An exposed strand edge and the face of a helix pose different chemical problems. The strand offers backbone groups that need precisely aligned hydrogen-bond partners, while the helix presents nonpolar side chains interspersed with charged ones. The site considered here, at the C-terminal end of the archaeal sulfurtransferase complex subunit TusB, combined the two.

Target sequence: MSTLFVIGRPLETETVLATMEGLVAKGEEVHVIFVQGGVVNAADEKLMRRMSFASSLSCLDADAEVIDGVKRVDYLGWVRLIEECEKMVSWT

Starting minibinder, 69 residues long: SKNITWYHFPPGELKIEKLILELIDGEVTVNVELYPDADEEEAEEAYEYAEEVYDEYKELFEAVLELRQ

Computed backbone of the complex, before any changes:
Amino acid sequence: MSTLFVIGRPLETETVLATMEGLVAKGEEVHVIFVQGGVVNAADEKLMRRMSFASSLSCLDADAEVIDGVKRVDYLGWVRLIEECEKMVSWT
Amino acid sequence: SKNITWYHFPPGELKIEKLILELIDGEVTVNVELYPDADEEEAEEAYEYAEEVYDEYKELFEAVLELRQ
């Protein structure tokens, strides 16, 4: 089972992270893409290390450098992530 | 064929309890449930928001289907 989390704003609550970790603890894959206002998360070194449990971390149309381990993707990359996952959850 | 369930969490100001979009066998549907205390103006705002989300996500779903051709 694979779930894509679409994060469109700064991650300020533990609720979203706890949900992701709960899925991973059940043996599911978690993928994350940061979009729109959520791209600021991809430059937060502490947060990106905190999210190392994810199977992938991506950032849509990032203009600036992102933390190592975060993949810069374009719209087609986002569409491919959606195609590869079975469920989506979004905070935008 | 590709099936997707998409759980969307809207801004907290809106009286939306659930907003779920599904791609099943090439068809996109949306389910929106409101909090029971939503008044008429609040409900209208919620439905307008849900329609905007549907339009945006439908484009993404269509792109996913084209990838699979």
């Amino acid at each position: 089972m694979s779930t894509l989390f679409v994060i469109g704003r700064p991650l300020e609550t533990e609720t979203v992270l706890a949900t992701m970790e709960g899925l991973v603890a059940k043996g599911e894959e978690v993928h994350v893409i940061f979009v729109q206002g959520g791209v600021v998360n991809a430059a937060d070194e502490k947060l990106m290390r905190r999210m190392s449990f994810a199977s992938s971390l991506s950032c849509l149309d990032a203009d600036a450098e992102v933390i190592d381990g975060v993949k810069r993707v374009d719209y087609l990359g986002w569409v491919r992530l959606i195609e590869e996952c079975e469920k989506m959850v979004s905070w935008t | 064929s590709k099936n997707i369930t998409w759980y969307h969490f809207p801004p907290g100001e809106l009286k939306i309890e659930k907003l779920i979009l599904e791609l099943i066998d090439g068809e996109v549907t949306v389910n929106v449930e409101l909090y029971p205390d939503a008044d008429e103006e609040e409900a209208e705002e919620a439905y307008e928001y849900a329609e905007e989300v549907y339009d945006e996500y439908k484009e993404l779903f269509e792109a996913v289907l084209e990838l699979r051709q």

All structures and binding effects described here were computed, and none was measured in an experiment.

In the starting model, the binder's first strand paired with target Met88 and Ser90, and its helix lay against target Tyr75, Trp78, Val79, Arg80, Ile82 and Glu83. Each round mutated the best design so far, called the parent, and was judged against it. Residues numbered 75 and above belong to the target; lower numbers belong to the binder unless stated otherwise.

## Round 1: Positions 2, 4, 9 and 68

Changing lysine 2 to arginine, isoleucine 4 to leucine, phenylalanine 9 to histidine and arginine 68 to tyrosine put the design far behind in the prediction. In the parent, Lys2 had hydrogen-bonded to the backbone of target Glu83 and Cys85, Ile4 had touched Met88, Phe9 had covered Val89 and Trp91, and Arg68 had formed a salt bridge with Glu83. The variant could not be placed reliably on the target, and no single mutation could be blamed.

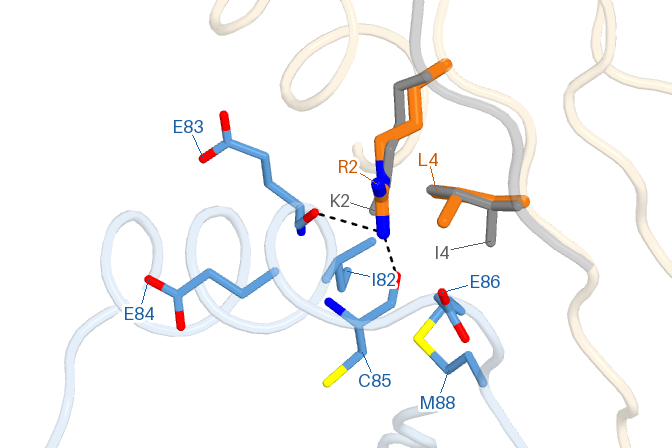
Lysine 2 to arginine and isoleucine 4 to leucine near target Ile82 through Glu86 and Met88, with old side chains gray, new ones orange and target residues blue. In every panel, a dashed line is a polar contact in that particular model; only those that persist from model to model count as bonds in the text.

## Round 2: Position 64

Valine 64 to lysine, in the binder helix, was expected to hurt badly. Valine had rested against target Val79, Ile82 and Glu83, whereas lysine left the arrangement of the complex uncertain. Although a glutamate lay nearby, a long, charged side chain probably fitted poorly over this largely nonpolar patch.

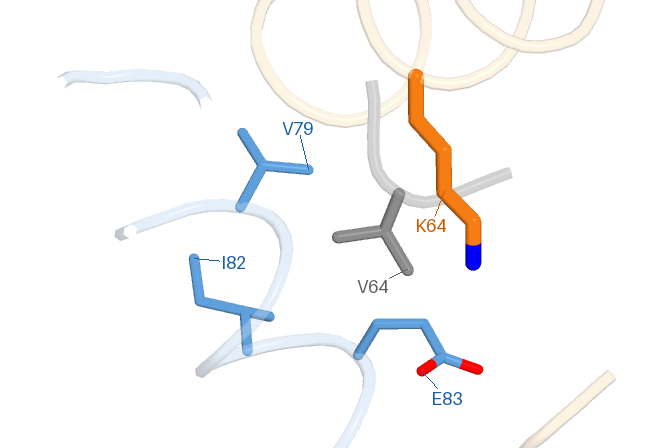
Valine 64 to lysine, superimposed on the parent's pose beside target Val79, Ile82 and Glu83.

## Round 3: Positions 4, 7, 9 and 68

A variant combining isoleucine 4 to lysine, tyrosine 7 to methionine, phenylalanine 9 to methionine and arginine 68 to asparagine came out far ahead in the prediction and became the parent.

On the strand, Ile4 had touched only target Met88. Lys4 kept that contact, lay along Ile82 and Glu83, and hydrogen-bonded to the backbone of Ile82, Glu83 and Cys85. An ammonium group suits such a place, because carbonyls at the end of a helix lack their usual partners. Lys2 gave up its contacts there, while Thr5 gained a backbone hydrogen bond with Glu86 and Phe61 settled against Ile82 and Met88.

Meanwhile, positions 7 and 9 lost contact with Val89, and the salt bridge from position 68 disappeared. Lys4 was a plausible source of the gain, but it was not introduced alone.

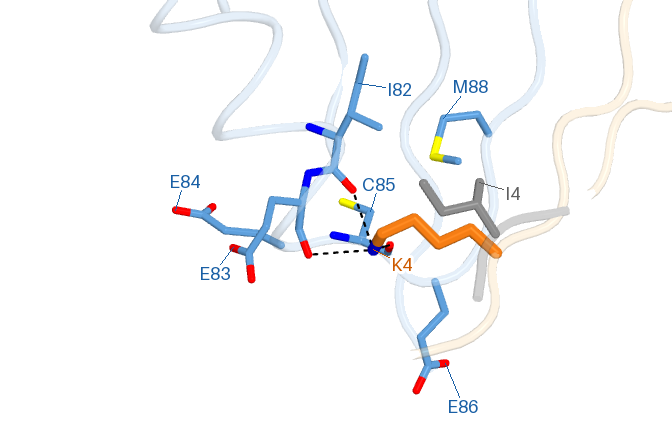
Isoleucine 4 to lysine beside target Ile82, Glu83, Cys85 and Met88.

## Round 4: Positions 7, 57, 60 and 63

Together, methionine 7 to arginine, tyrosine 57 to lysine, leucine 60 to tyrosine and alanine 63 to glutamate were expected to hurt severely. Arg7 preserved the strand pairing. On the helix, however, position 57 lost its hydrogen bond to target Ser90, position 60 lost Ile82, and position 63 shifted from Val79 to Tyr75. Added bulk and charge may have disturbed the fit between the helices, although the individual effects could not be separated.

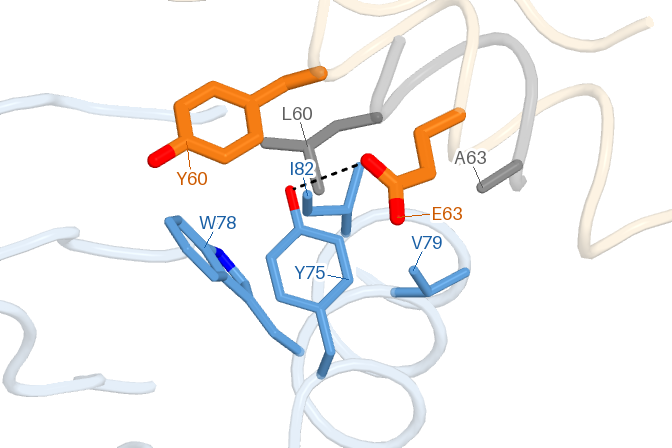
Leucine 60 to tyrosine and alanine 63 to glutamate opposite target Tyr75, Trp78, Val79 and Ile82.

## Round 5: Position 60

With leucine 60 to isoleucine, the design fell behind in the prediction. Leucine had spanned target Tyr75, Trp78 and Ile82, but its isomer reached only Trp78. Phe61 also lost Ile82, and Thr5 its bond to Glu86. Since the two side chains are similarly hydrophobic, the position of the branch probably mattered.

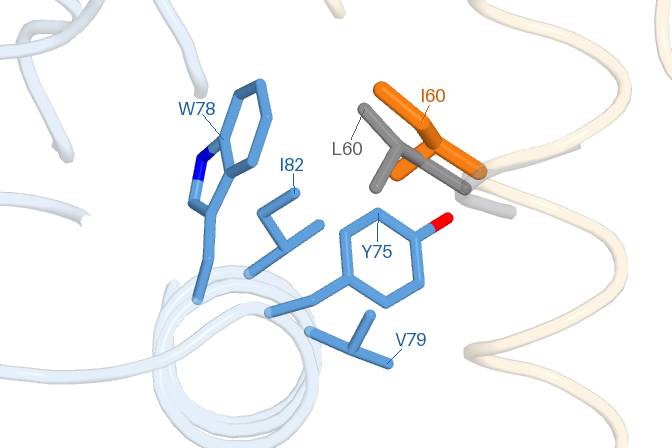
Leucine 60 to isoleucine among target Tyr75, Trp78, Val79 and Ile82.

## Round 6: Position 9

Methionine 9 to glutamine, in the loop after the strand, was expected to help and was carried forward. Glutamine retained the backbone hydrogen bond with target Ser90 and the contact with Trp91, while losing methionine's packing against Ser90. No new contact explained the gain; a polar amide may simply have been more comfortable at the rim of the interface.

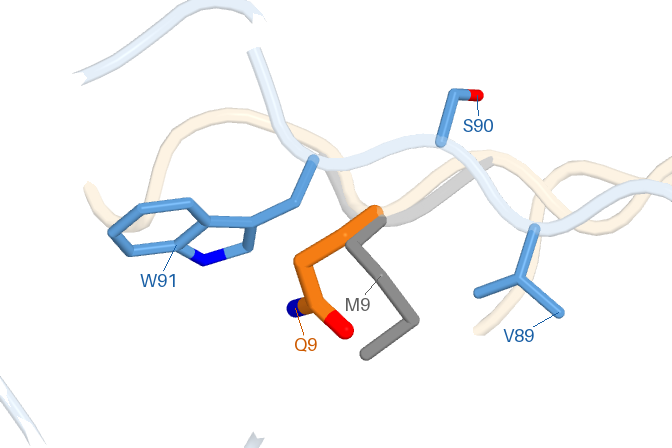
Methionine 9 to glutamine next to target Val89, Ser90 and Trp91.

## Round 7: Position 5

Mutating threonine 5 to leucine left the prediction essentially level, so threonine stayed. Both residues formed backbone hydrogen bonds with target Glu86 and Met88. This strand position appeared to work through its main chain, which either residue could supply.

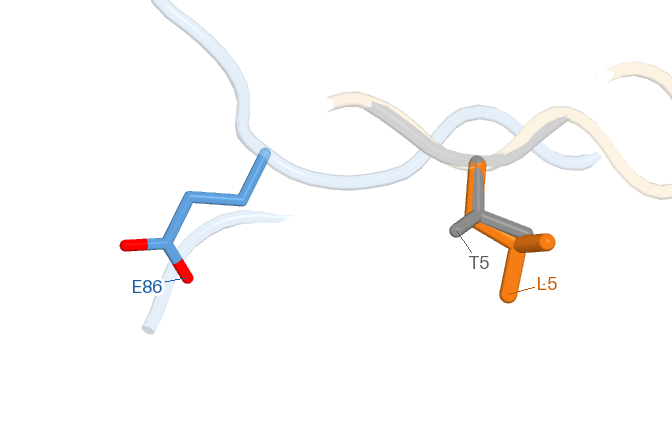
Threonine 5 to leucine near target Glu86.

## Round 8: Position 3

The loop mutation asparagine 3 to histidine came out behind in the prediction. Either residue only grazed target Glu86, so direct contacts offered no explanation. Neighbouring Lys4 lost its packing against Ile82, which suggested an indirect effect on how the strand began.

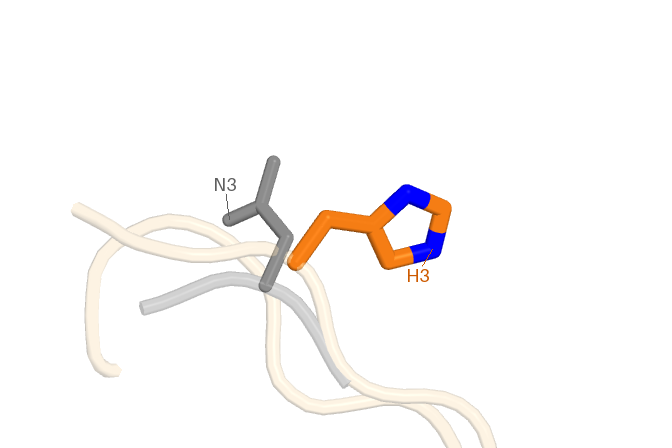
Asparagine 3 to histidine, with no target residue near enough to be drawn.

## Round 9: Position 67

Shortening leucine 67 to valine was expected to hurt greatly. From near the end of the binder helix, leucine had reached target Val79, Arg80 and Glu83. Valine merely brushed Leu76, Val79 and Arg80, and a new contact between Asn68 and Glu83 did not compensate. Leucine's length was probably needed to cover Val79 and the hydrocarbon stems of the charged residues.

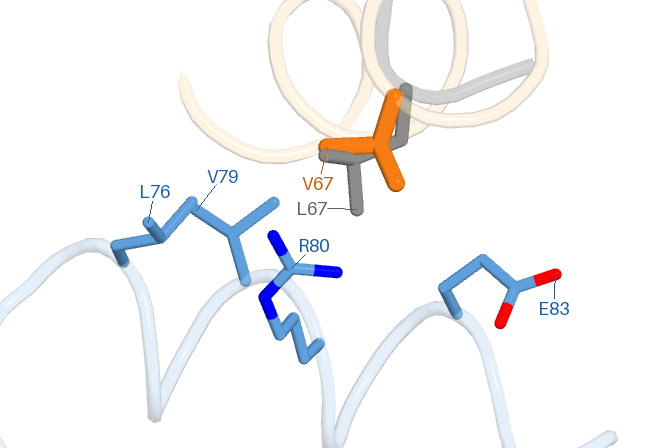
Leucine 67 to valine facing target Leu76, Val79, Arg80 and Glu83.

## Round 10: Position 4

Lysine 4 to arginine left the design far behind in the prediction. Arginine still hydrogen-bonded to the backbone of target Glu83 and Cys85, but lost both the bond to Ile82 and the packing against it. Thr5 lost its bond to Glu86, though Trp6 gained contact with the target's Val6. Positive charge alone was apparently insufficient: the broad, flat guanidinium group may have fitted the helix end less well than a compact ammonium.

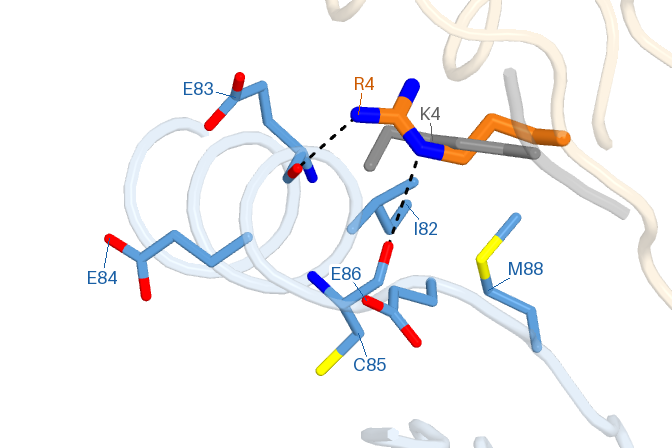
Lysine 4 to arginine beside target Ile82, Glu83, Cys85 and Met88.

## Round 11: Position 60

When the mutation was leucine 60 to threonine, the variant came out far behind in the prediction. Leucine's packing against target Tyr75, Trp78 and Ile82 gave way to glancing contact with Tyr75 and Ile82. Threonine branches near the backbone like isoleucine but is smaller and polar, which probably explained the larger penalty on this hydrophobic surface.

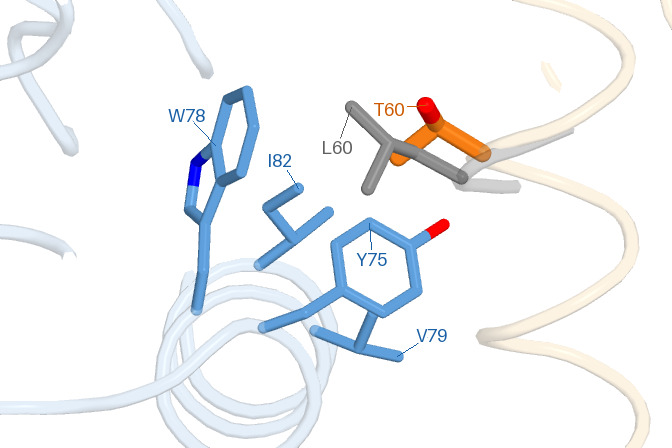
Leucine 60 to threonine opposite target Tyr75, Trp78, Val79 and Ile82.

## Round 12: Position 7

Returning methionine 7 to tyrosine moved the design ahead in the prediction, making it the new parent. The backbone bonds with target Met88 and Ser90 persisted, and tyrosine added packing against Lys87 and Val89. Its broad ring probably covered these side chains as methionine could not. The gain in round 3 may therefore have come despite the removal of this tyrosine.

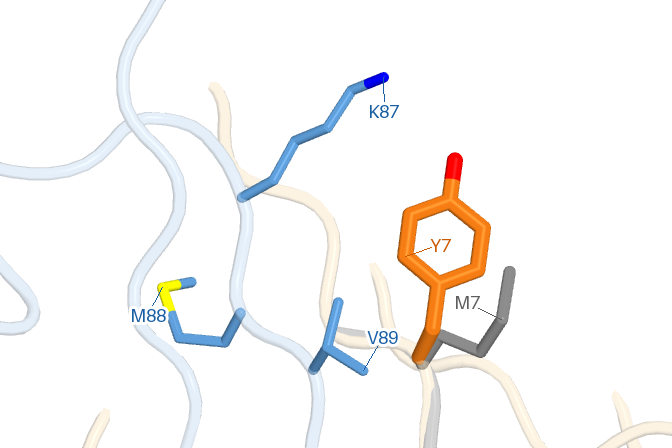
Methionine 7 to tyrosine alongside target Lys87, Met88 and Val89.

## Round 13: Positions 7, 9, 56 and 61

The combination of tyrosine 7 to methionine, glutamine 9 to asparagine, glutamate 56 to lysine and phenylalanine 61 to methionine was expected to hurt substantially. Met7 surrendered the contacts just gained, Met61 lost Ile82 and scarcely reached Met88, and Tyr57 lost its bond to Ser90. Asn9 added a hydrogen bond to the Ser90 backbone, while position 56 traded a faint contact with Trp78 for one with target Gln36. Round 12 implicated the loss of tyrosine, but the share of the other mutations remained unresolved.

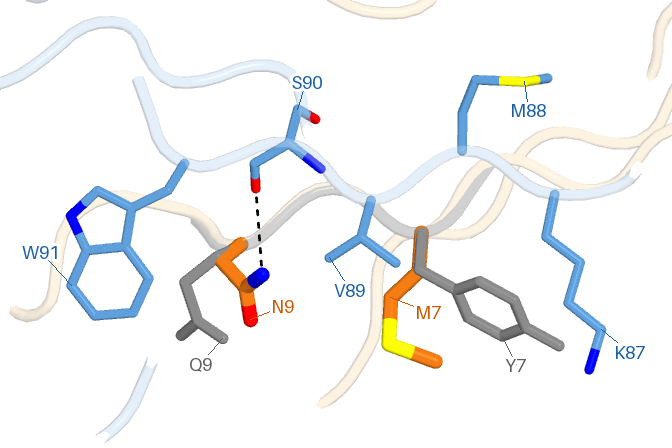
Tyrosine 7 to methionine and glutamine 9 to asparagine along target Lys87 through Trp91.

## Round 14: Position 6

Tryptophan 6 to valine, on the strand, fell far behind in the prediction. The indole had lain against target Ile82, Met88 and Ser90, and the residue had hydrogen-bonded to Ser90; valine kept only Met88. His8 gained packing against Ser90, but Lys4 no longer rested on Ile82 or Met88, and Thr5 lost its bond to Glu86. The large ring seemed both to bridge the target's helix and strand and to steady its own neighbours.

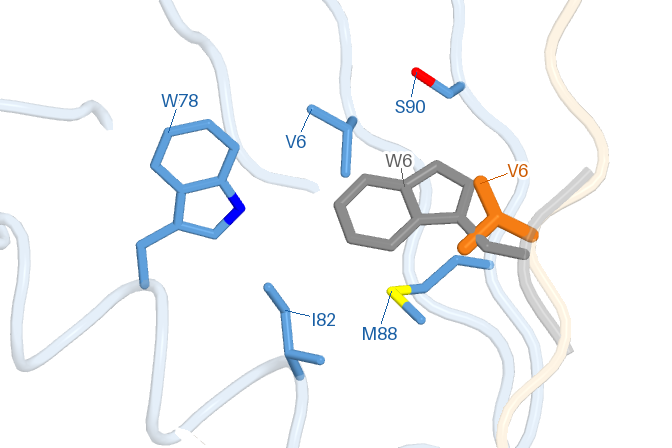
Tryptophan 6 to valine among target Val6, Trp78, Ile82, Met88 and Ser90.

## Round 15: Position 59

Glutamate 59 to lysine made no appreciable difference to the prediction, and the parent was retained. Both side chains only skimmed target Tyr75. This helix position probably faced mostly solvent, where either charge could be accommodated.

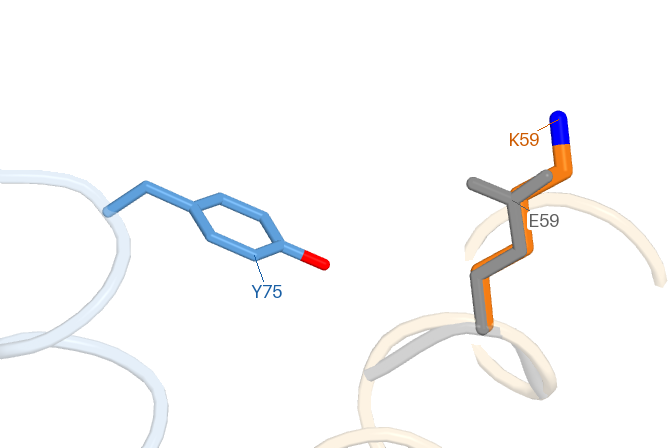
Glutamate 59 to lysine near target Tyr75.

## Round 16: Positions 8, 59, 63 and 64

Introduced together, histidine 8 to alanine, glutamate 59 to phenylalanine, alanine 63 to leucine and valine 64 to isoleucine were expected to hurt sharply. No dependable model of the complex emerged. In the parent, His8 had hydrogen-bonded to target Ser90, Glu59 had been peripheral, and Ala63 and Val64 had both met Val79. Removing the histidine or crowding the helix face could each have contributed.

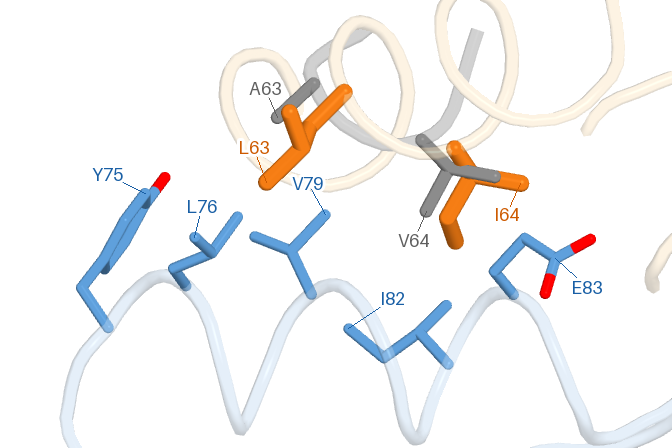
Valine 64 to isoleucine and alanine 63 to leucine, overlaid on the parent's pose near target Tyr75, Leu76, Val79, Ile82 and Glu83.

## Round 17: Positions 9, 56, 59 and 60

A design carrying glutamine 9 to leucine, glutamate 56 to glutamine, glutamate 59 to isoleucine and leucine 60 to arginine came out far behind in the prediction. Leu9 added packing against target Val89 and Ser90, and positions 56 and 59 made little or no contact. Arg60 kept Trp78 and Ile82 but lost Tyr75, while Phe61 lost Ile82. Given the earlier sensitivity of position 60, arginine was a likely cause, though not an isolated one.

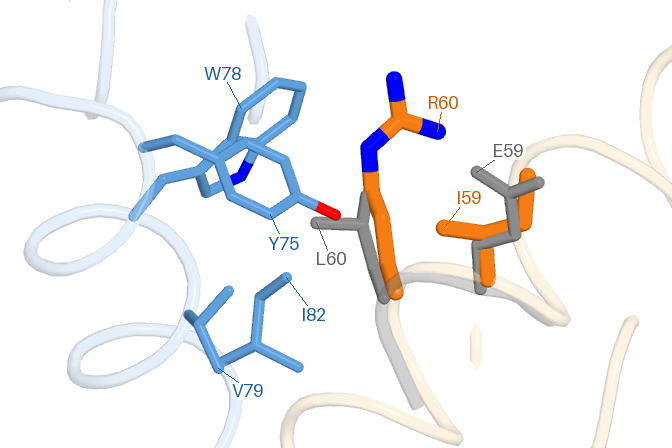
Leucine 60 to arginine and glutamate 59 to isoleucine facing target Tyr75, Trp78, Val79 and Ile82.

## Round 18: Position 64

Valine 64 to lysine, now made in the current parent, was again expected to hurt badly. Valine had still been seated on target Val79, Ile82 and Glu83, and with lysine the binder could not be positioned with any certainty. The changes adopted since round 2 apparently did not offset the cost of a long, charged residue here.

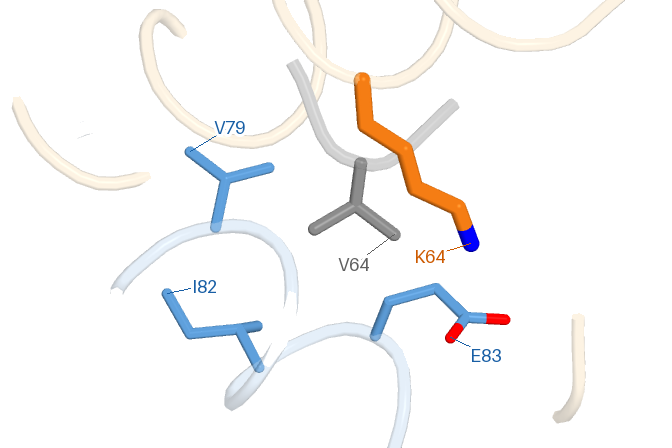
Valine 64 to lysine, placed on the parent's pose against target Val79, Ile82 and Glu83.

## The resulting design and what the site favors

The best design was that of round 12, which came out far ahead of the start in the prediction and had a confidently modelled interface. It carried isoleucine 4 to lysine, phenylalanine 9 to glutamine and arginine 68 to asparagine, with the original Tyr7 restored.

Final sequence: SKNKTWYHQPPGELKIEKLILELIDGEVTVNVELYPDADEEEAEEAYEYAEEVYDEYKELFEAVLELNQ

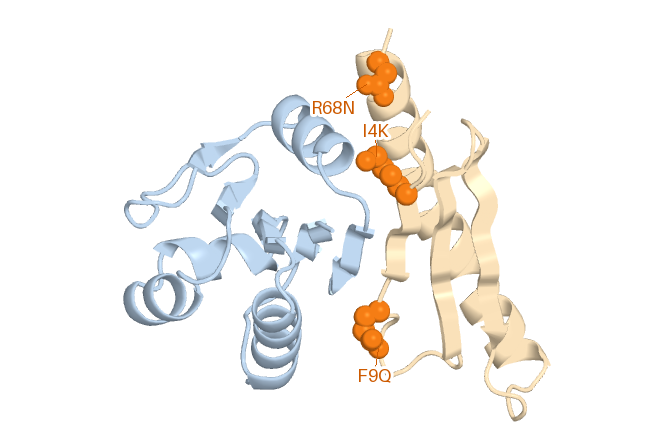
The whole final complex, with the target pale blue, the binder pale orange and side chains that differ from the start shown as orange spheres.

The predictions favored a binder strand paired through its backbone with target Glu86, Met88 and Ser90. Along it, they preferred lysine at position 4 to cap the target helix, tryptophan at 6 to span Ile82, Met88 and Ser90, and tyrosine at 7 to cover Lys87 and Val89. Glutamine was preferred to methionine at 9, beside Trp91. His8 and Tyr57 supplied hydrogen bonds to Ser90, although neither was tested alone.

On the binder helix, the predictions favored nonpolar side chains of closely matched shape: leucine at 60 against target Tyr75, Trp78 and Ile82, valine at 64 over Val79 and Ile82, and leucine at 67 reaching Val79 and Arg80. Phe61 and Ala63 completed that face, on less direct evidence. Positions 5 and 59 tolerated the single mutations tried. The models argued against charged or polar residues in the middle of the helix face, smaller side chains at 6 or 67, and histidine at 3. They also penalized seemingly conservative exchanges, such as lysine 4 to arginine and leucine 60 to isoleucine, that preserved chemical character while altering shape.